# Substitutions in a nanobody against an OmpR/PhoB-type domain

The target is an OmpR/PhoB-type domain-containing protein from the Terrabacteria group.

Target sequence: MPAHQVQRGTEQIALTPLEFDLLVALARKPRQVFTREVLLEQVWGYRHAADTRLVNVHVQRLRSKVETDPEHPEVVLTVRGVGYKAGPP

Starting nanobody, numbered sequentially along its chain: QVQLVESGGGLVQPRGSLRLSCAASGFISSILFMSWYRQAPGKEREMVSTINIRGGRTNYSDSVKGRFTISRDNAKNTVYLHMNSLKPEDTAVYYCNAFLRSGLPWGQGTQVTVSS

Backbone model:
Amino acid sequence: MPAHQVQRGTEQIALTPLEFDLLVALARKPRQVFTREVLLEQVWGYRHAADTRLVNVHVQRLRSKVETDPEHPEVVLTVRGVGYKAGPP
Amino acid sequence: QVQLVESGGGLVQPRGSLRLSCAASGFISSILFMSWYRQAPGKEREMVSTINIRGGRTNYSDSVKGRFTISRDNAKNTVYLHMNSLKPEDTAVYYCNAFLRSGLPWGQGTQVTVSS
């Protein structure tokens, strides 16, 4: 198999380095909800205010690759009013 | 399903080394990345290191960076944690974890004890 692909069921899934970093950040503390501001700092390295919509865009891209149904996510979850977390084990 | 089996824990002197192994079996093609976590008594489980299964990109917590190395043997479906310059603070149960779309299977853990 190609070294840059991640399989989901029978599919080949390729994550960009940024998508991998985002997913790892969420999975680092599986019970923790991460605010968009924290994710901007941890994944993008921004130390001051930046457009938090950047996080939403990349979550959407990540969901399109790792979710069976991106409109009903099970891997990358939204916690309304707070941020994002990894799905449960 | 994916099954994970950790091994290689034990008692070691300060500044010593250990290599932990995590062998994956079952439906391993669904694994996105594999991680090592640890949990010391009275503490929350924390991620120590992770590796992208296909691309080899790695990540380390600040507390182990420069001392621990994660690697993968693709032929054996096994991930290793090479631990060097061990400190009493590294004493914990070390868990292997696989990140899948359908869940986060964990191994049973392997105890690492660094004598004080």

All structures and binding effects described here are computed predictions, not laboratory measurements.

## Leu32Ile + Ser102Gly

Problem: Does Leu32Ile + Ser102Gly weaken or strengthen the binder's grip?

Solution: It strengthens the predicted grip. In the binder's CDR1 loop, Leu32 touches only target Val66, whereas Ile32 also reaches hydrophobic Ile13 and Leu15. In CDR3, Gly102 makes a backbone hydrogen bond to target Val66 that serine lacks, perhaps through glycine's flexibility. Either substitution could be responsible, and both enter the working design.

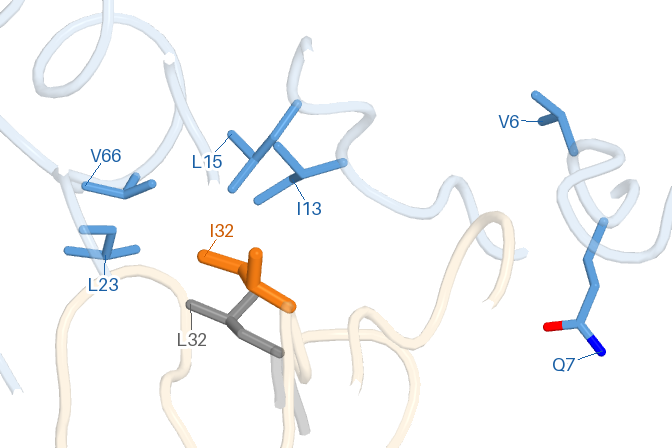
Leu32Ile, with the old side chain gray, the new one orange, and target residues including Ile13, Leu15 and Val66 blue. Each close-up shows one of several predicted models, with close polar atoms joined by dashes; a bond that most other predictions lack is treated as absent in the text.

## Ile51Val

Problem: If the Ile51Val variant were made, would it lose grip?

Solution: No, its modelled grip stays about the same. Ile51 in CDR2 only grazes target Phe20, and the shorter valine makes no lasting contact, so there seems little to lose. The working design keeps Ile51.

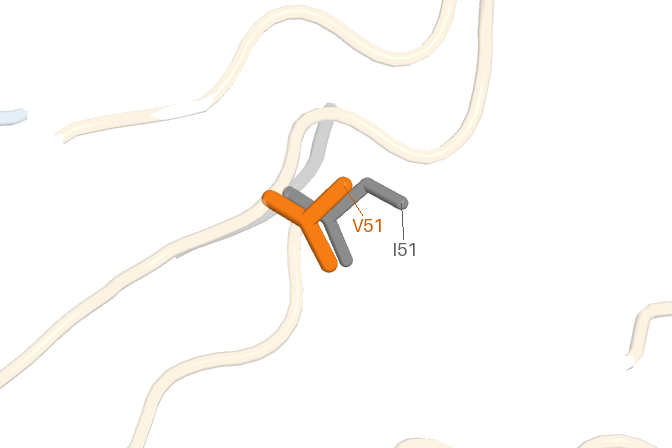
Ile51Val, with no target residue close enough to draw.

## Ser29Leu + Arg57Ile

Problem: In what direction, if any, would Ser29Leu + Arg57Ile move binding?

Solution: Downward, the prediction says. Beforehand, CDR1's Ser29 brushes target Thr10 and Glu11, while CDR2's Arg57 rests on target Pro17 and Phe20 and forms a salt bridge with Asp21. The variant cannot be placed reliably on the target, so no new contacts explain the decline. Neither substitution is kept.

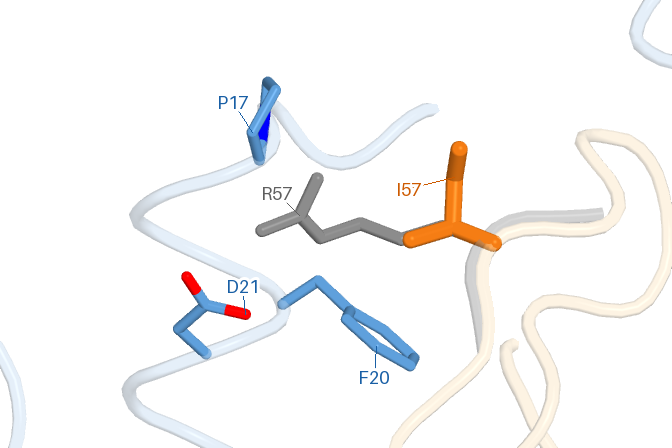
Arg57Ile laid onto the earlier pose, beside target Pro17, Phe20 and Asp21.

## Arg101Lys

Problem: Does Arg101Lys weaken or strengthen the grip?

Solution: Neither, the computed grip is essentially unchanged. Both residues at this CDR3 position lie against target Ile13, Val66 and Glu67, though lysine gives up arginine's hydrogen bonds to the Lys65 and Glu67 backbone. A long, positive side chain may be enough here. Arg101 stays.

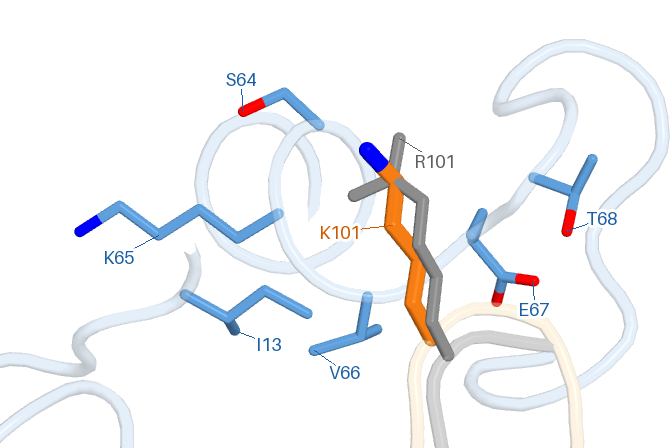
Arg101Lys near target Ile13, Lys65, Val66 and Glu67.

## Thr50Phe

Problem: Would a Thr50Phe variant lose grip on the target?

Solution: No, its expected grip is about the same. Thr50 in CDR2 touches target Val24, and the larger phenylalanine adds Phe20. Elsewhere, binder Leu104 gains target Val75, but binder Met47 and Asn59 lose Val24, and binder Arg54 loses Ala14. The gains and losses may cancel, and Thr50 remains.

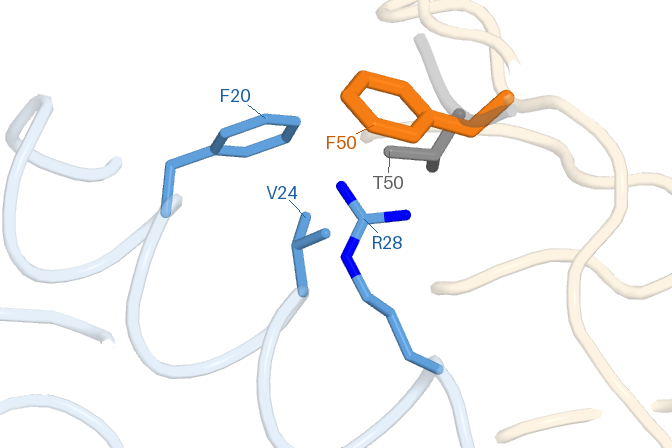
Thr50Phe beside target Phe20, Val24 and Arg28.

## Ile31Phe + Arg57Leu

Problem: Which way, if any, would Ile31Phe + Arg57Leu move binding?

Solution: Upward, as modelled. Position 31 in CDR1 has no consistent target contact with either side chain. Binder Leu57 keeps target Phe20 but gives up arginine's Pro17 contact and Asp21 salt bridge.

The binder also repositions: its Ile32 trades target Leu15 for Val75, its Phe33 gains Ala27, and its Asn59 gains Phe20. Better hydrophobic packing may outweigh the lost charge pair. Both substitutions join the working design.

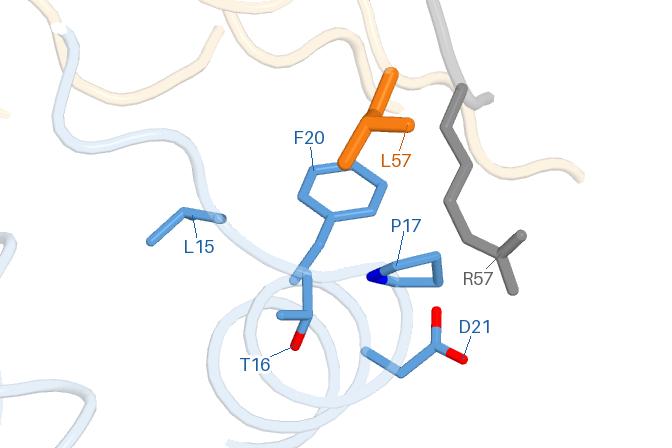
Arg57Leu beside target Pro17, Phe20 and Asp21.

## Leu57Arg

Problem: Does Leu57Arg, with Phe31 left in place, weaken or strengthen the grip?

Solution: It weakens the predicted grip. Arginine recovers target Pro17 and the Asp21 salt bridge, but the new contacts of binder Ile32, Phe33 and Asn59 disappear. This reversal isolates position 57 and favors leucine, which stays. A salt bridge can contribute little when both charges must shed water to form it, and that may apply here.

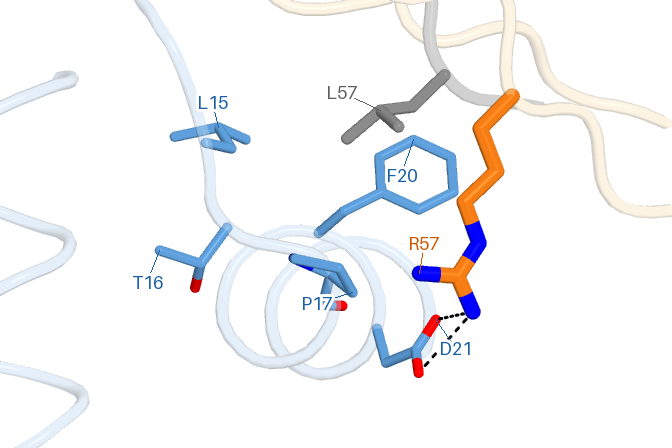
Leu57Arg beside target Pro17, Phe20 and Asp21.

## Phe33Leu

Problem: If Phe33Leu were made, would the binder lose grip?

Solution: No, its grip is predicted to tighten. Phe33 in CDR1 lies across Phe20, Leu23, Val24 and Ala27 on a target helix, while leucine touches only Phe20 and Leu23. The contacts do not explain the gain, though a smaller hydrophobic group might fit more comfortably. Leu33 is carried forward.

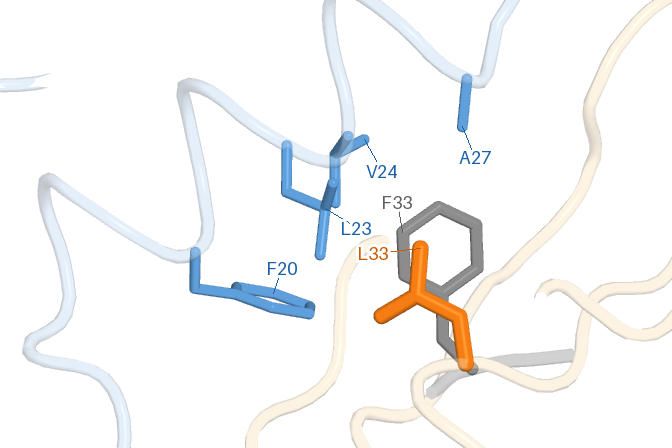
Phe33Leu beside target Phe20, Leu23, Val24 and Ala27.

## Leu33Asp + Leu57Ile

Problem: In what direction, if any, would Leu33Asp + Leu57Ile move binding?

Solution: Sharply downward in the prediction. Both binder leucines touch target Phe20, and Leu33 also meets Leu23, but the variant has no dependable bound arrangement. Putting a charge against this oily patch is probably costly, although isoleucine's different branching could also contribute. Both leucines stay.

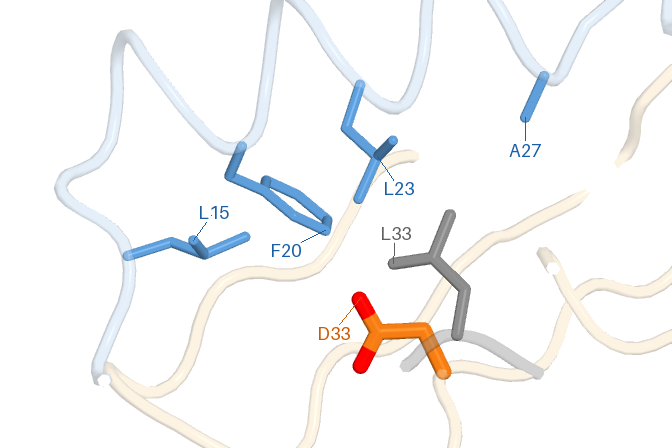
Leu33Asp laid onto the earlier pose, near target Phe20 and Leu23.

## Arg54Lys

Problem: Is the grip weaker or stronger with Arg54Lys?

Solution: Neither, the modelled grip hardly changes. Arg54 in CDR2 skims target Glu11, and lysine similarly skims Thr10, Gln12 and Ile13. Exchanging positive residues seems to matter little when contact is this light. The working design keeps Arg54.

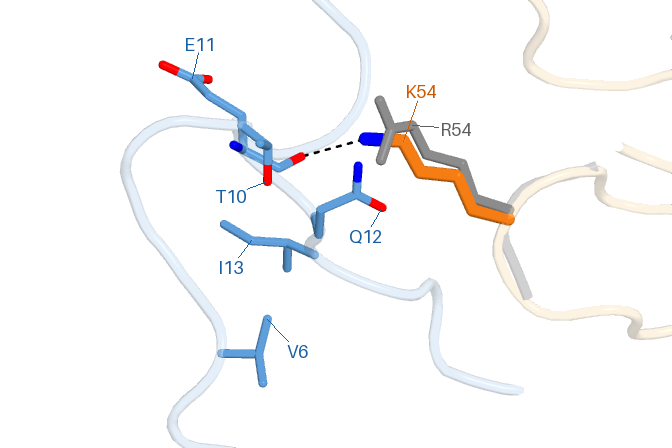
Arg54Lys near target Thr10, Glu11, Gln12 and Ile13.

## Leu57Pro + Gly103Asn

Problem: Would a design with Leu57Pro + Gly103Asn lose grip?

Solution: Yes, its computed grip loosens greatly. Binder Pro57 still meets target Phe20, and CDR3's Asn103 settles against target Pro88, which glycine only grazes. However, the binder shifts, separating its Met47 from target Val24 and its Leu104 from Pro30, and breaking its Arg101 hydrogen bond to Val66. Adding proline and removing glycine both restrict a backbone, so either could distort a loop. Both are dropped.

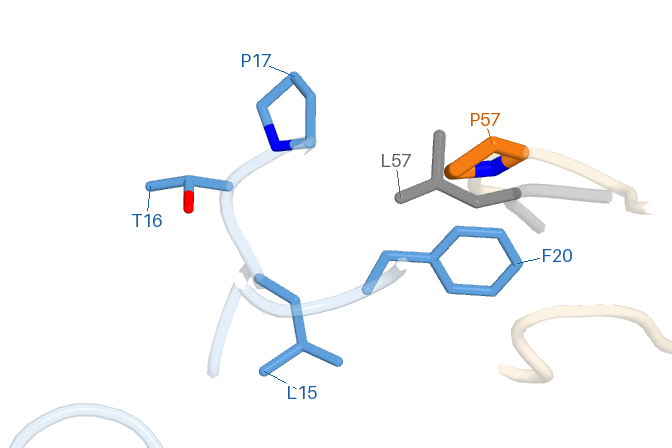
Leu57Pro beside target Leu15, Pro17 and Phe20.

## Gly55Gln

Problem: Which way, if any, would Gly55Gln move binding?

Solution: Upward, according to the prediction. Gly55 in CDR2 has no stable contact, whereas glutamine lies against target Ala14 and Leu15 and hydrogen-bonds to the Leu15 backbone. Binder Ile32 also gains target Leu23. This new hold on a target loop apparently outweighs some lost packing on the helix at Phe20 and Val24. Gln55 joins the working design.

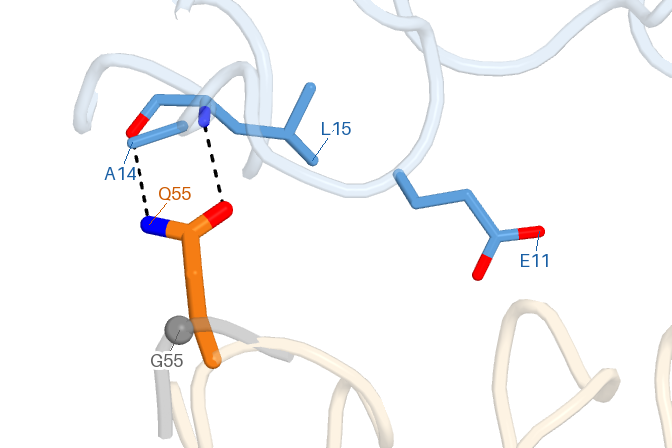
Gly55Gln beside target Glu11, Ala14 and Leu15.

## Gln55Asn + Gly103Ala

Problem: Does Gln55Asn + Gly103Ala weaken or strengthen the grip?

Solution: It weakens the expected grip. Binder Asn55 loses glutamine's hold on target Ala14 and Leu15, plausibly because it is one carbon shorter. Binder Ala103 brushes target Val75 instead of Pro88, and the pose changes, taking binder Asn59 off target Phe20 and Val24. The two effects cannot be separated, and neither substitution is kept.

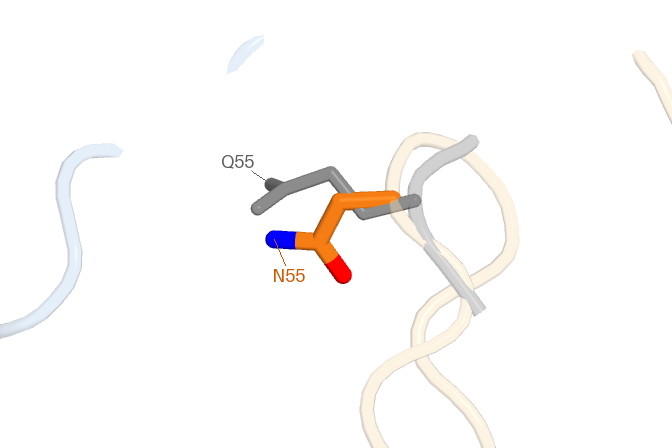
Gln55Asn, with the old binder laid onto the new pose and no target residue close enough to draw.

## Phe99Val

Problem: If the Phe99Val variant were made, would it lose grip?

Solution: Yes, its grip is predicted to loosen. Phe99 in CDR3 spans target Leu23, Ala27, Val75 and Ala86, while valine scarcely reaches Leu23 and Val75. The binder moves, and its Arg101 loses the hydrogen bond to target Val66. Valine seems too small to cover this hydrophobic surface, and Phe99 stays.

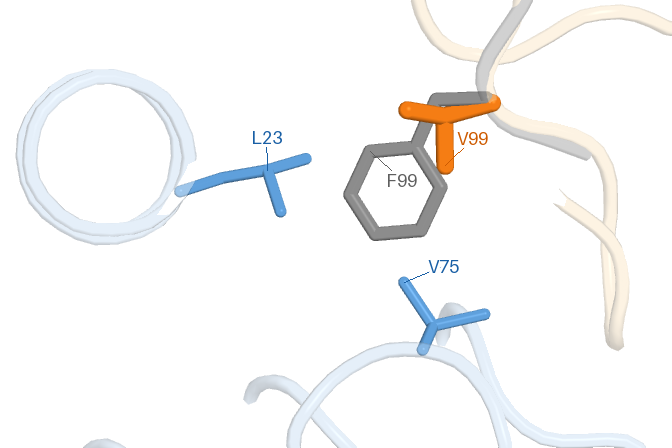
Phe99Val near target Leu23 and Val75, with the old binder laid onto the new pose.

## Arg101Leu

Problem: In what direction, if any, would Arg101Leu move binding?

Solution: Downward, as computed. In the working design, Arg101 hydrogen-bonds to target Thr68 and the Val66 backbone and rests against Glu74 and Val75. Leucine retains only Glu74. Since lysine is tolerated in an earlier design, reach and positive charge may matter more than any particular hydrogen bond. Arg101 remains.

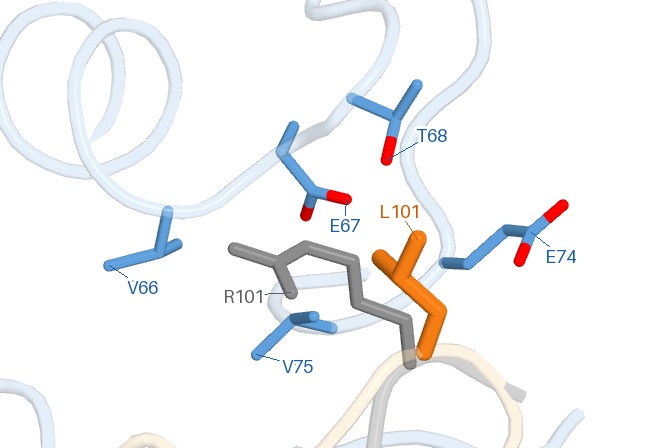
Arg101Leu near target Val66, Thr68, Glu74 and Val75.

## Ile32Phe

Problem: Is the grip weaker or stronger with Ile32Phe?

Solution: Weaker, in the prediction. Binder Ile32 touches target Leu23 and Val66, and phenylalanine keeps Val66 while trading Leu23 for Ile13 and Leu15. The binder settles differently, and its Gln55 loses both target Ala14 and the Leu15 hydrogen bond. The ring may be too bulky to leave that hold intact. Ile32 stays.

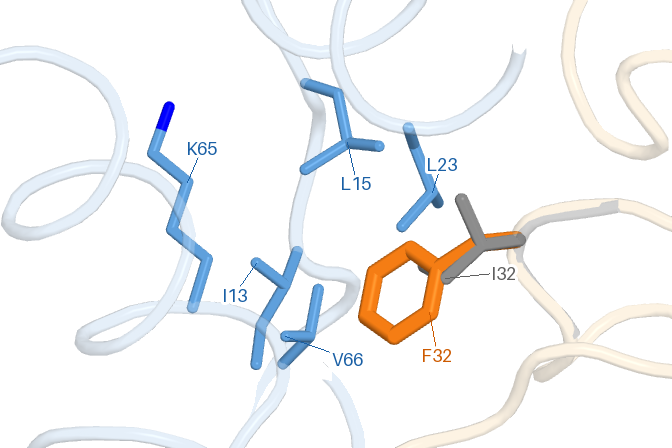
Ile32Phe near target Ile13, Leu15, Leu23 and Val66, with the old binder laid onto the new pose.

## Ile32Trp + Asn52Met

Problem: Would a design with Ile32Trp + Asn52Met lose grip?

Solution: Yes, its modelled grip becomes much looser. Binder Trp32 leaves target Leu23 and lies against Leu15, Lys65 and Val66. In CDR2, Met52 keeps asparagine's contact with target Phe20 and adds Leu15. Meanwhile, binder Gln55 loses its packing and hydrogen bond at Leu15, and binder Leu57 loses Phe20. Either larger side chain could be crowding its neighbors, and neither is kept.

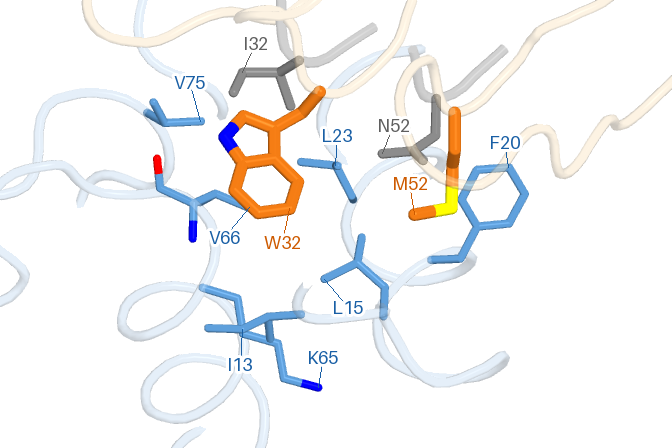
Ile32Trp + Asn52Met near target Leu15, Phe20, Lys65 and Val66.

## The resulting design

The best design carries Ile31Phe + Leu32Ile + Phe33Leu + Gly55Gln + Arg57Leu + Ser102Gly. It is predicted to bind far better than the starting nanobody, with a confidently modelled interface.

Final sequence: QVQLVESGGGLVQPRGSLRLSCAASGFISSFILMSWYRQAPGKEREMVSTINIRQGLTNYSDSVKGRFTISRDNAKNTVYLHMNSLKPEDTAVYYCNAFLRGGLPWGQGTQVTVSS

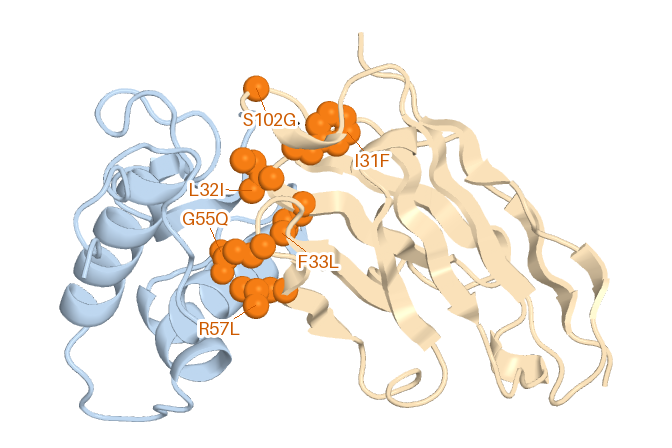
The whole final complex, with the target pale blue, the binder pale orange, and side chains that differ from the start as orange spheres.

## What this target wants from a binder

The predictions favor well-sized hydrophobic side chains over the target's Phe20 and Leu23 and the nearby Val66 and Val75. On the binder, that means a large ring at 99 and medium aliphatic residues at 32, 33 and 57. Leucine is preferred to phenylalanine at 33 despite touching less, and to arginine at 57 despite the lost salt bridge. Binder Met47, Thr50, Asn52 and Asn59 add packing along the same target helix.

Around this patch, the predictions favor long polar side chains: glutamine at binder position 55 to reach the target's Leu15 backbone, and arginine, or possibly lysine, at 101 near target Val66. In the binder's framework, Tyr37 hydrogen-bonds to the target's Ala27 backbone, and Glu44 pairs with target Lys29.

The predictions argue against extra bulk at binder position 32, a small residue at 99 and leucine at 101. Aspartate at 33, asparagine at 55, proline or isoleucine at 57, and replacing Gly103 also look risky, although each appears only alongside another substitution.